User: How can a binder grip a site that mixes positive charges, polar groups and aromatic rings? The target is large ribosomal subunit protein bL9 from Thermotoga maritima, and the binder is a 90-residue minibinder.

Target sequence: MKVILLRDVPKIGKKGEIKEVSDGYARNYLIPRGFAKEYTEGLERAIKHEKEIEKRKKEREREESEKILKELKKRTHVVKVKAGEGGKIFGAVTAATVAEEISKTTGLKLDKRWFKLDKPIKELGEYSLEVSLPGGVKDTIKIRVEREE

Starting design: SRAREMFRELTDSFRAFVEENPAPETEELLDILESYLDGFDAGRFPDFLREFSERVDRVVENDDLLSDADFRRFIAVFDSLDRIRKEIRQ

Co-folded model of the target and the binder:
Amino acid sequence: MKVILLRDVPKIGKKGEIKEVSDGYARNYLIPRGFAKEYTEGLERAIKHEKEIEKRKKEREREESEKILKELKKRTHVVKVKAGEGGKIFGAVTAATVAEEISKTTGLKLDKRWFKLDKPIKELGEYSLEVSLPGGVKDTIKIRVEREE
Amino acid sequence: SRAREMFRELTDSFRAFVEENPAPETEELLDILESYLDGFDAGRFPDFLREFSERVDRVVENDDLLSDADFRRFIAVFDSLDRIRKEIRQ
């Protein structure tokens, strides 16, 4: 009988390994004690199918993120704010502010959690921001914080 | 009964194994086998098997107790028990 180990079993194998063992040992000890479960062709196909689904999900996620990143890197994004004398912003520009303004200008659906700011932006100027998109897609984008006229 | 005779043969074989591999863990298992044989009752076999299997944990989880070869001989007890269980269910 083929079994998949649910924990490390000395002299048999490690957790997650598939082992051929006698039917008696499996039925009367390993399975009832929770050390293993039967590894059938149906279970094998189900596990492979689930792994393929997860792989495809991660691939689609990465592909979508790469498309978003490509659009984000096409330009320096302008964020217009009210500012006082000396170029100091009335308030602060946060990751949420950046995500919202870029979403409006590009039409992209952006999550503020993708944008990394060490501290809120308080002055006009050009900045490079780190973005971390789903699927492990990371890069930097450029923004320009300008005075609203 | 045929099941009792099969169990006696298993017990005799396991006793020889314990004499070659004396340890508190294997001796306890032999005591369980001998106790069940002495008062043999086919209706109690599931309860006996549960108790025996529970105590086998002490042997399986102790990697240093048996050599690989002796361990394979040890777990063969479950093939014999499986045949006895099938005989009882007839």

Advisor: It has to cover nonpolar surface while replacing the hydrogen bonds that polar groups lose as water leaves. The target presents G24, Y25, N28, Y29 and R33 on helices, and R7, P10, K11, S22 and F35 on loops. The starting design faces this site with helices 3 and 4 and the loop between them. All structures and binding effects here are predicted rather than measured, and may be mistaken.

User: Would V18->A with E61->L be worth keeping for binding?

Advisor: Yes, predicted binding improves. On helix 3, E61 only grazes target R7, P10 and F35, whereas leucine rests against R7 and F35. Binder D57 also reaches F35, while binder F78 loses touch with target G24. Leucine plausibly suits the aromatic ring and arginine's hydrocarbon stem. Position 18, on helix 1, has no lasting target contact either way, though an indirect effect is possible. Both changes enter the working design.

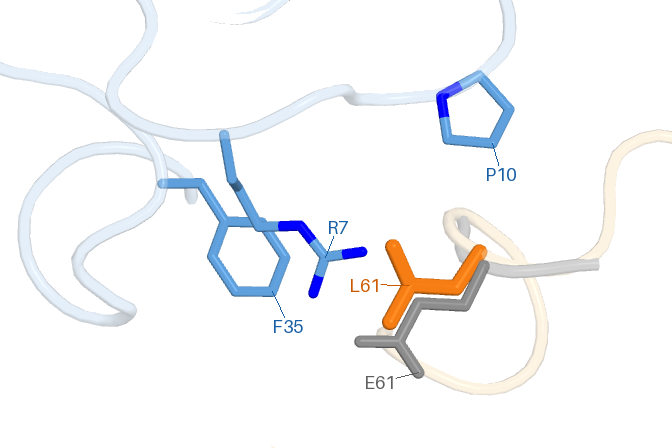
E61->L beside target R7, P10 and F35, with the old side chain gray, the new one orange and target residues blue. These views use one predicted model apiece and draw its polar contacts as dashes; the text counts only contacts that most of the models share.

User: Is V60->Y with F78->S favourable?

Advisor: No, it is predicted to be highly unfavourable. In the working design, V60 on helix 3 lies against target Y29, and F78 on helix 4 spans target Y25, N28 and Y29. The variant has no reliable pose, so lost aromatic packing and crowding by tyrosine are only possible explanations. Neither change is kept.

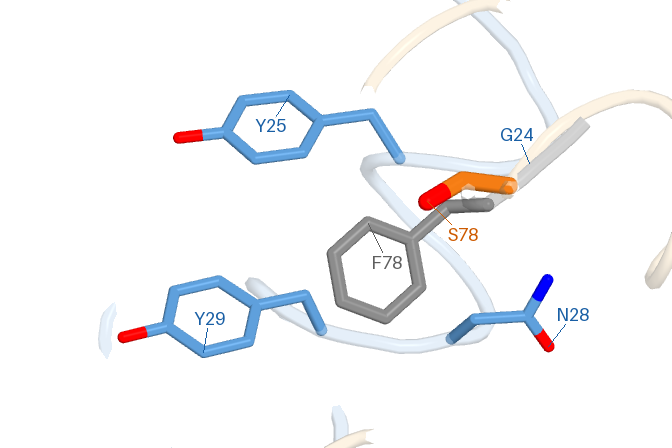
F78->S with target G24, Y25, N28 and Y29.

User: Label V56->F with F78->G as gain, loss or neutral.

Advisor: A large predicted loss, so both are dropped. Binder V56, on helix 3, also contacts target Y29. Phenylalanine may be too bulky there, while glycine removes the ring at 78 and may loosen helix 4. The binder cannot be placed with confidence, leaving its new contacts unknown.

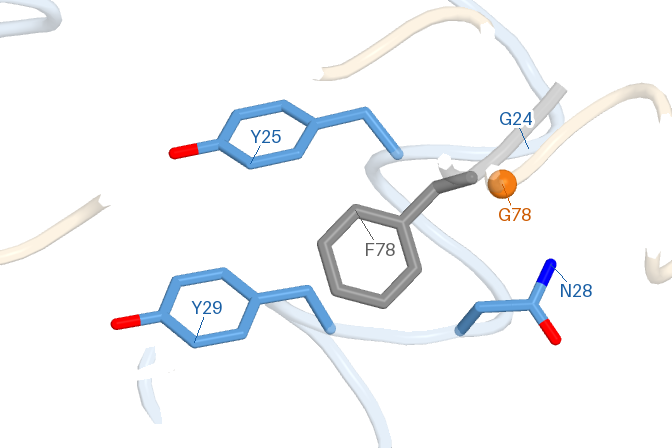
F78->G with target G24, Y25, N28 and Y29.

User: Assume F71->W and F78->Y are introduced. Is binding predicted to drop?

Advisor: No, it is predicted to stay about level. On helix 4, F71 touches target K11, and tryptophan extends to I12 and Y25 too. Tyrosine at 78 keeps phenylalanine's three partners, suggesting either ring fits. Added packing may be offset by the hydrogen bonds that binder D63 and D79 lose to target K11 and G24. The working design stands.

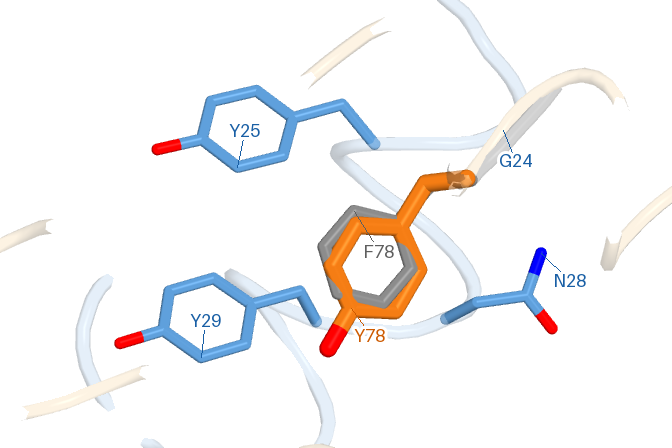
F78->Y with target G24, Y25, N28 and Y29.

User: True or false: S53->A with F71->H would cost some binding.

Advisor: False; computed binding rises slightly. On helix 3, position 53 trades a hydrogen bond to the backbone of target N28 for packing against R33. Histidine at 71 lies against target K11, as phenylalanine does. Alanine may steady the helix, but the two effects cannot be separated. Both carry forward.

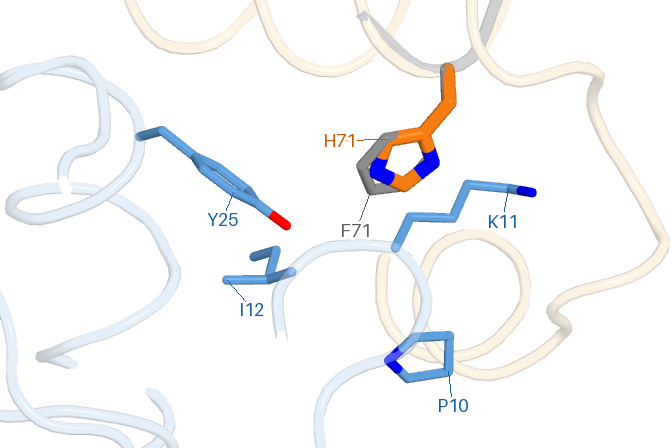
F71->H with target P10, K11, I12 and Y25.

User: Would D63->P with R72->K hurt how the binder sticks?

Advisor: No, little effect is expected. In the binder's loop, proline retains aspartate's contact with target P10 and backbone hydrogen bond to K11, but gives up the K11 salt bridge. A stiffer loop might compensate. Position 72, on helix 4, has no stable target contact with either side chain. This pair is not adopted.

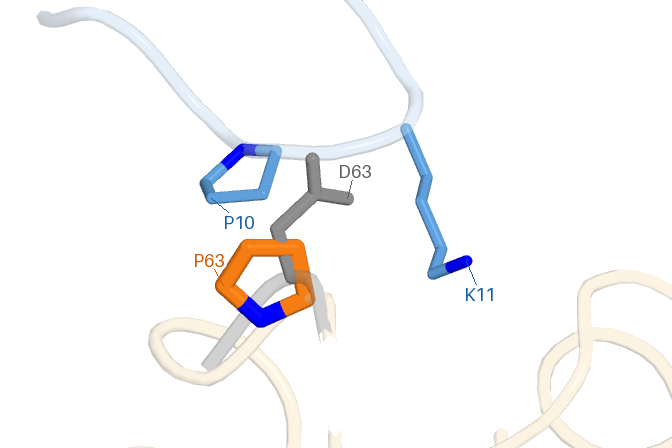
D63->P with target P10 and K11.

User: Would V60->E with L61->E be worth adopting?

Advisor: No, predicted binding declines. Binder E60 still meets target Y29, but E61 lets go of target R7 and F35. Binder D63 also loses its packing with target P10 and salt bridge to K11. Carboxylates may be costly to strip of water beside these rings, despite the positive charges nearby. Valine and leucine stay.

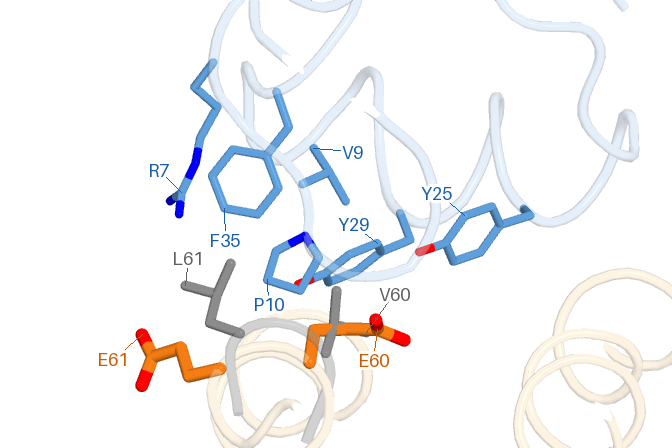
V60->E and L61->E with target R7, P10, Y29 and F35.

User: Is H71->F with R85->Q a favourable pair?

Advisor: It is modelled as neutral. Either ring at 71 contacts target K11. On helix 4, R85 hydrogen-bonds to target N28, which glutamine hardly reaches. Binder D82 gains a salt bridge to target R27, but binder K86 nears that same positive charge, and binder L61 leaves target R7. These shifts may cancel, and the working design is unchanged.

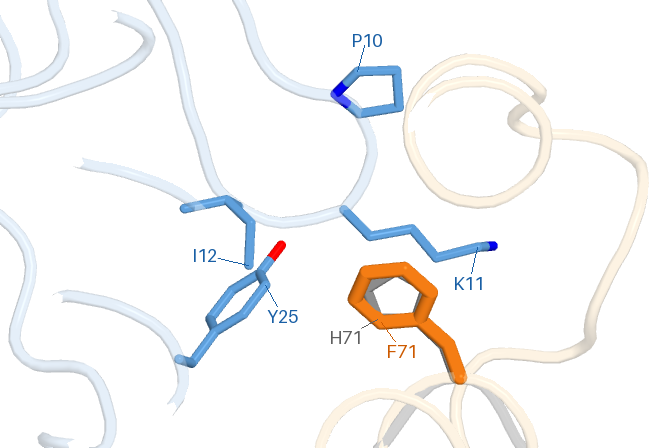
H71->F with target P10, K11, I12 and Y25.

User: Gain, loss or neutral for D63->P with I75->V?

Advisor: A slight predicted gain, and both are kept. Proline stays against target P10 but loses both the salt bridge and the backbone hydrogen bond to K11. Valine, on helix 4, preserves isoleucine's contact with target Y25. Binder A53, L66 and H71 add packing with target Y29, K11 and I12, respectively. Since the earlier proline trial is level, the smaller valine may allow a closer fit, though neither change is tested alone.

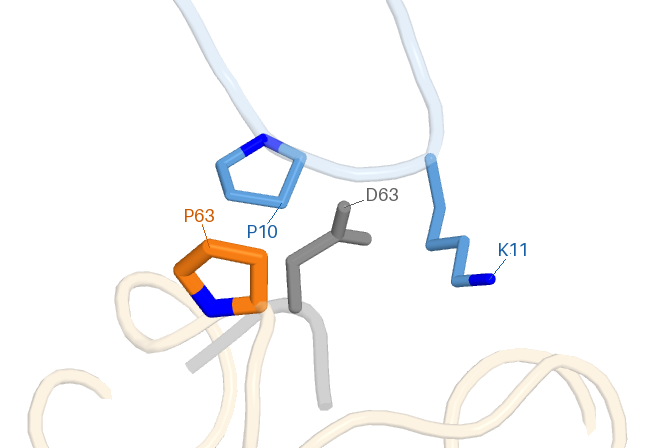
D63->P beside target P10 and K11.

User: With L61->E and H71->F, is binding expected to fall?

Advisor: Yes, it is predicted to fall. Glutamate forms a salt bridge with target R7 in place of leucine's packing against R7 and F35. Phenylalanine keeps target K11 but loses I12. Every comparison of leucine with glutamate at 61 favors the design with leucine, hinting that nonpolar cover outweighs charge pairing here, although another change always accompanies it. Both changes are discarded.

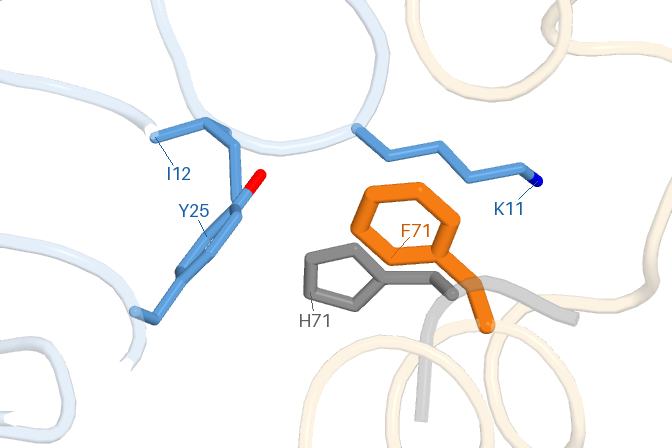
H71->F with target K11, I12 and Y25.

User: True or false: L61->W with D79->L would weaken binding.

Advisor: True, the computed loss is large, and neither is retained. On helix 4, D79 hydrogen-bonds to target S22 and the backbone of G24, which a leucine side chain cannot do. Tryptophan may also overfill the space by target R7 and F35. Without a dependable pose, both explanations remain guesses.

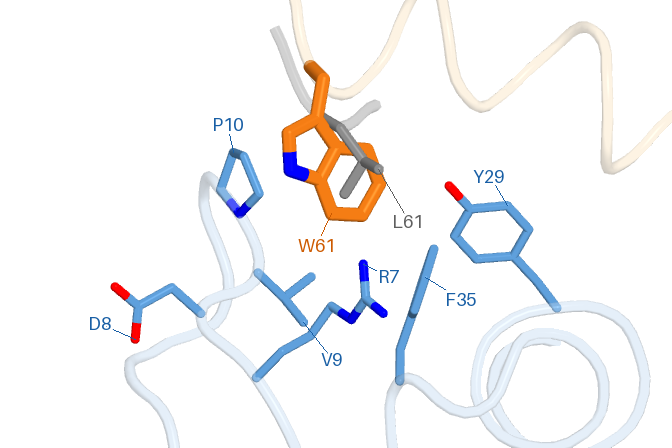
L61->W with target R7, P10, Y29 and F35.

User: Would D79->Y with D82->Q hurt?

Advisor: Yes, it is predicted to hurt badly. Binder D82, a turn beyond D79, sits against target G24 and hydrogen-bonds to N28. No trustworthy pose emerges for the variant. Short acidic side chains probably suit this patch, where a backbone amide and polar side chains offer hydrogen bonds. Both aspartates stay.

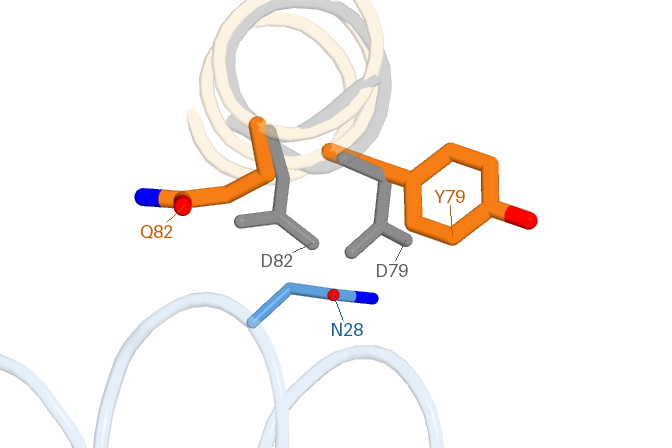
D79->Y and D82->Q with target N28, the old binder laid onto the new pose.

User: Are F74->I and V75->M worth keeping?

Advisor: No, modelled binding declines. On helix 4, either residue at 74 only brushes target Y25, and methionine at 75 contacts that ring as valine does. Binder H71 gains a hydrogen bond to Y25, while binder L66 loses its packing with target K11. These contacts do not clearly explain the decline.

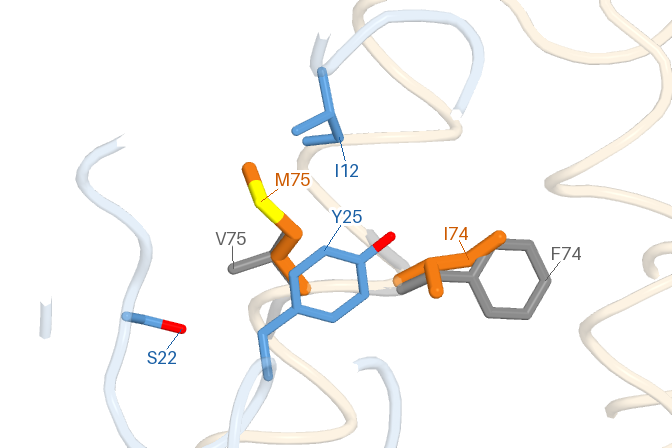
F74->I and V75->M with target I12, S22 and Y25.

User: Is V75->T with D82->E favourable for binding?

Advisor: No, the prediction is unfavourable, so neither carries forward. Threonine still meets target Y25, and glutamate keeps the hydrogen bond to target N28 but leaves G24. Backbone hydrogen bonds to target K11 and N28 appear, yet helix 3 loses packing with target N28, Y29 and R33. A hydroxyl beside the ring or a longer acid may disturb the fit.

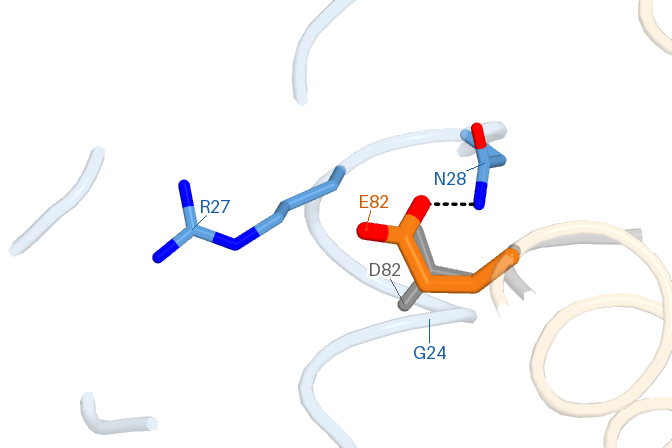
D82->E with target G24, R27 and N28.

User: How would you label V56->S with R85->K: gain, loss or neutral?

Advisor: A slight gain in predicted binding. Serine keeps valine's contact with target Y29, and lysine keeps arginine's hydrogen bond to target N28. Binder P63 and F78 gain backbone hydrogen bonds to target K11 and N28, while binder A53, L66 and H71 shed some packing. The cause of the small advantage is unclear. Both join the working design.

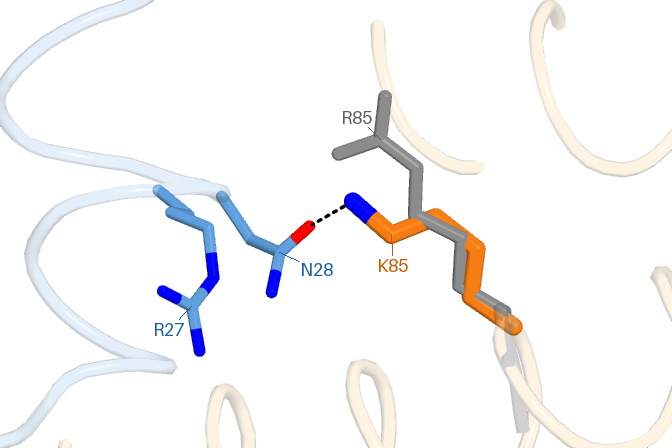
R85->K with target R27 and N28.

User: Which design comes out best overall?

Advisor: The one carrying V18->A, S53->A, V56->S, E61->L, D63->P, F71->H, I75->V and R85->K, which is predicted to bind far better than the start and has a confidently modelled interface.

Final design: SRAREMFRELTDSFRAFAEENPAPETEELLDILESYLDGFDAGRFPDFLREFAERSDRVVLNPDLLSDADHRRFVAVFDSLDRIKKEIRQ

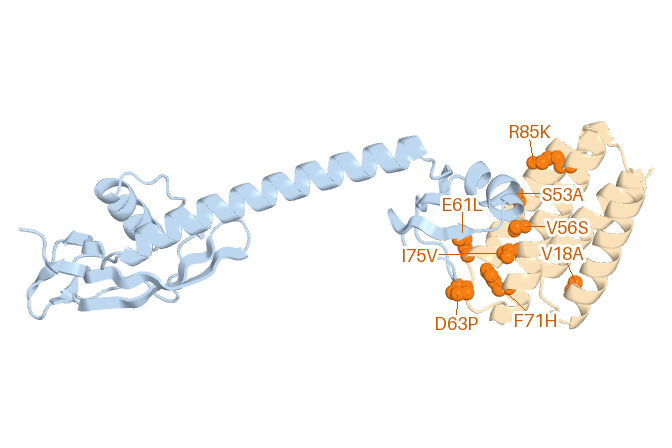
The final complex, with the target pale blue, the binder pale orange and side chains that differ from the start as orange spheres.

User: What does this target want from a binder?

Advisor: The predictions favor a nonpolar centre: an aromatic ring at binder position 78 against target Y25, N28 and Y29, valines at 60 and 75 against the target's tyrosines, and leucine at 61 over target R7 and F35. Around it they favor aspartates at 79 and 82, for target S22, G24 and N28. Binder D57 bonds to target Y29 and R33, and binder D68 pairs with target K11, though neither is varied.

There is more latitude elsewhere in the binder, with small residues at 53 and 56, aspartate or proline at 63, several rings at 71 and a long polar side chain at 85. Because the changes come in pairs, preferences at single positions remain inferences. The predictions disfavor variants that remove the ring at 78, put glutamate at 60 or 61, replace D79 with a bulky residue, lengthen D82, or place methionine or threonine at 75.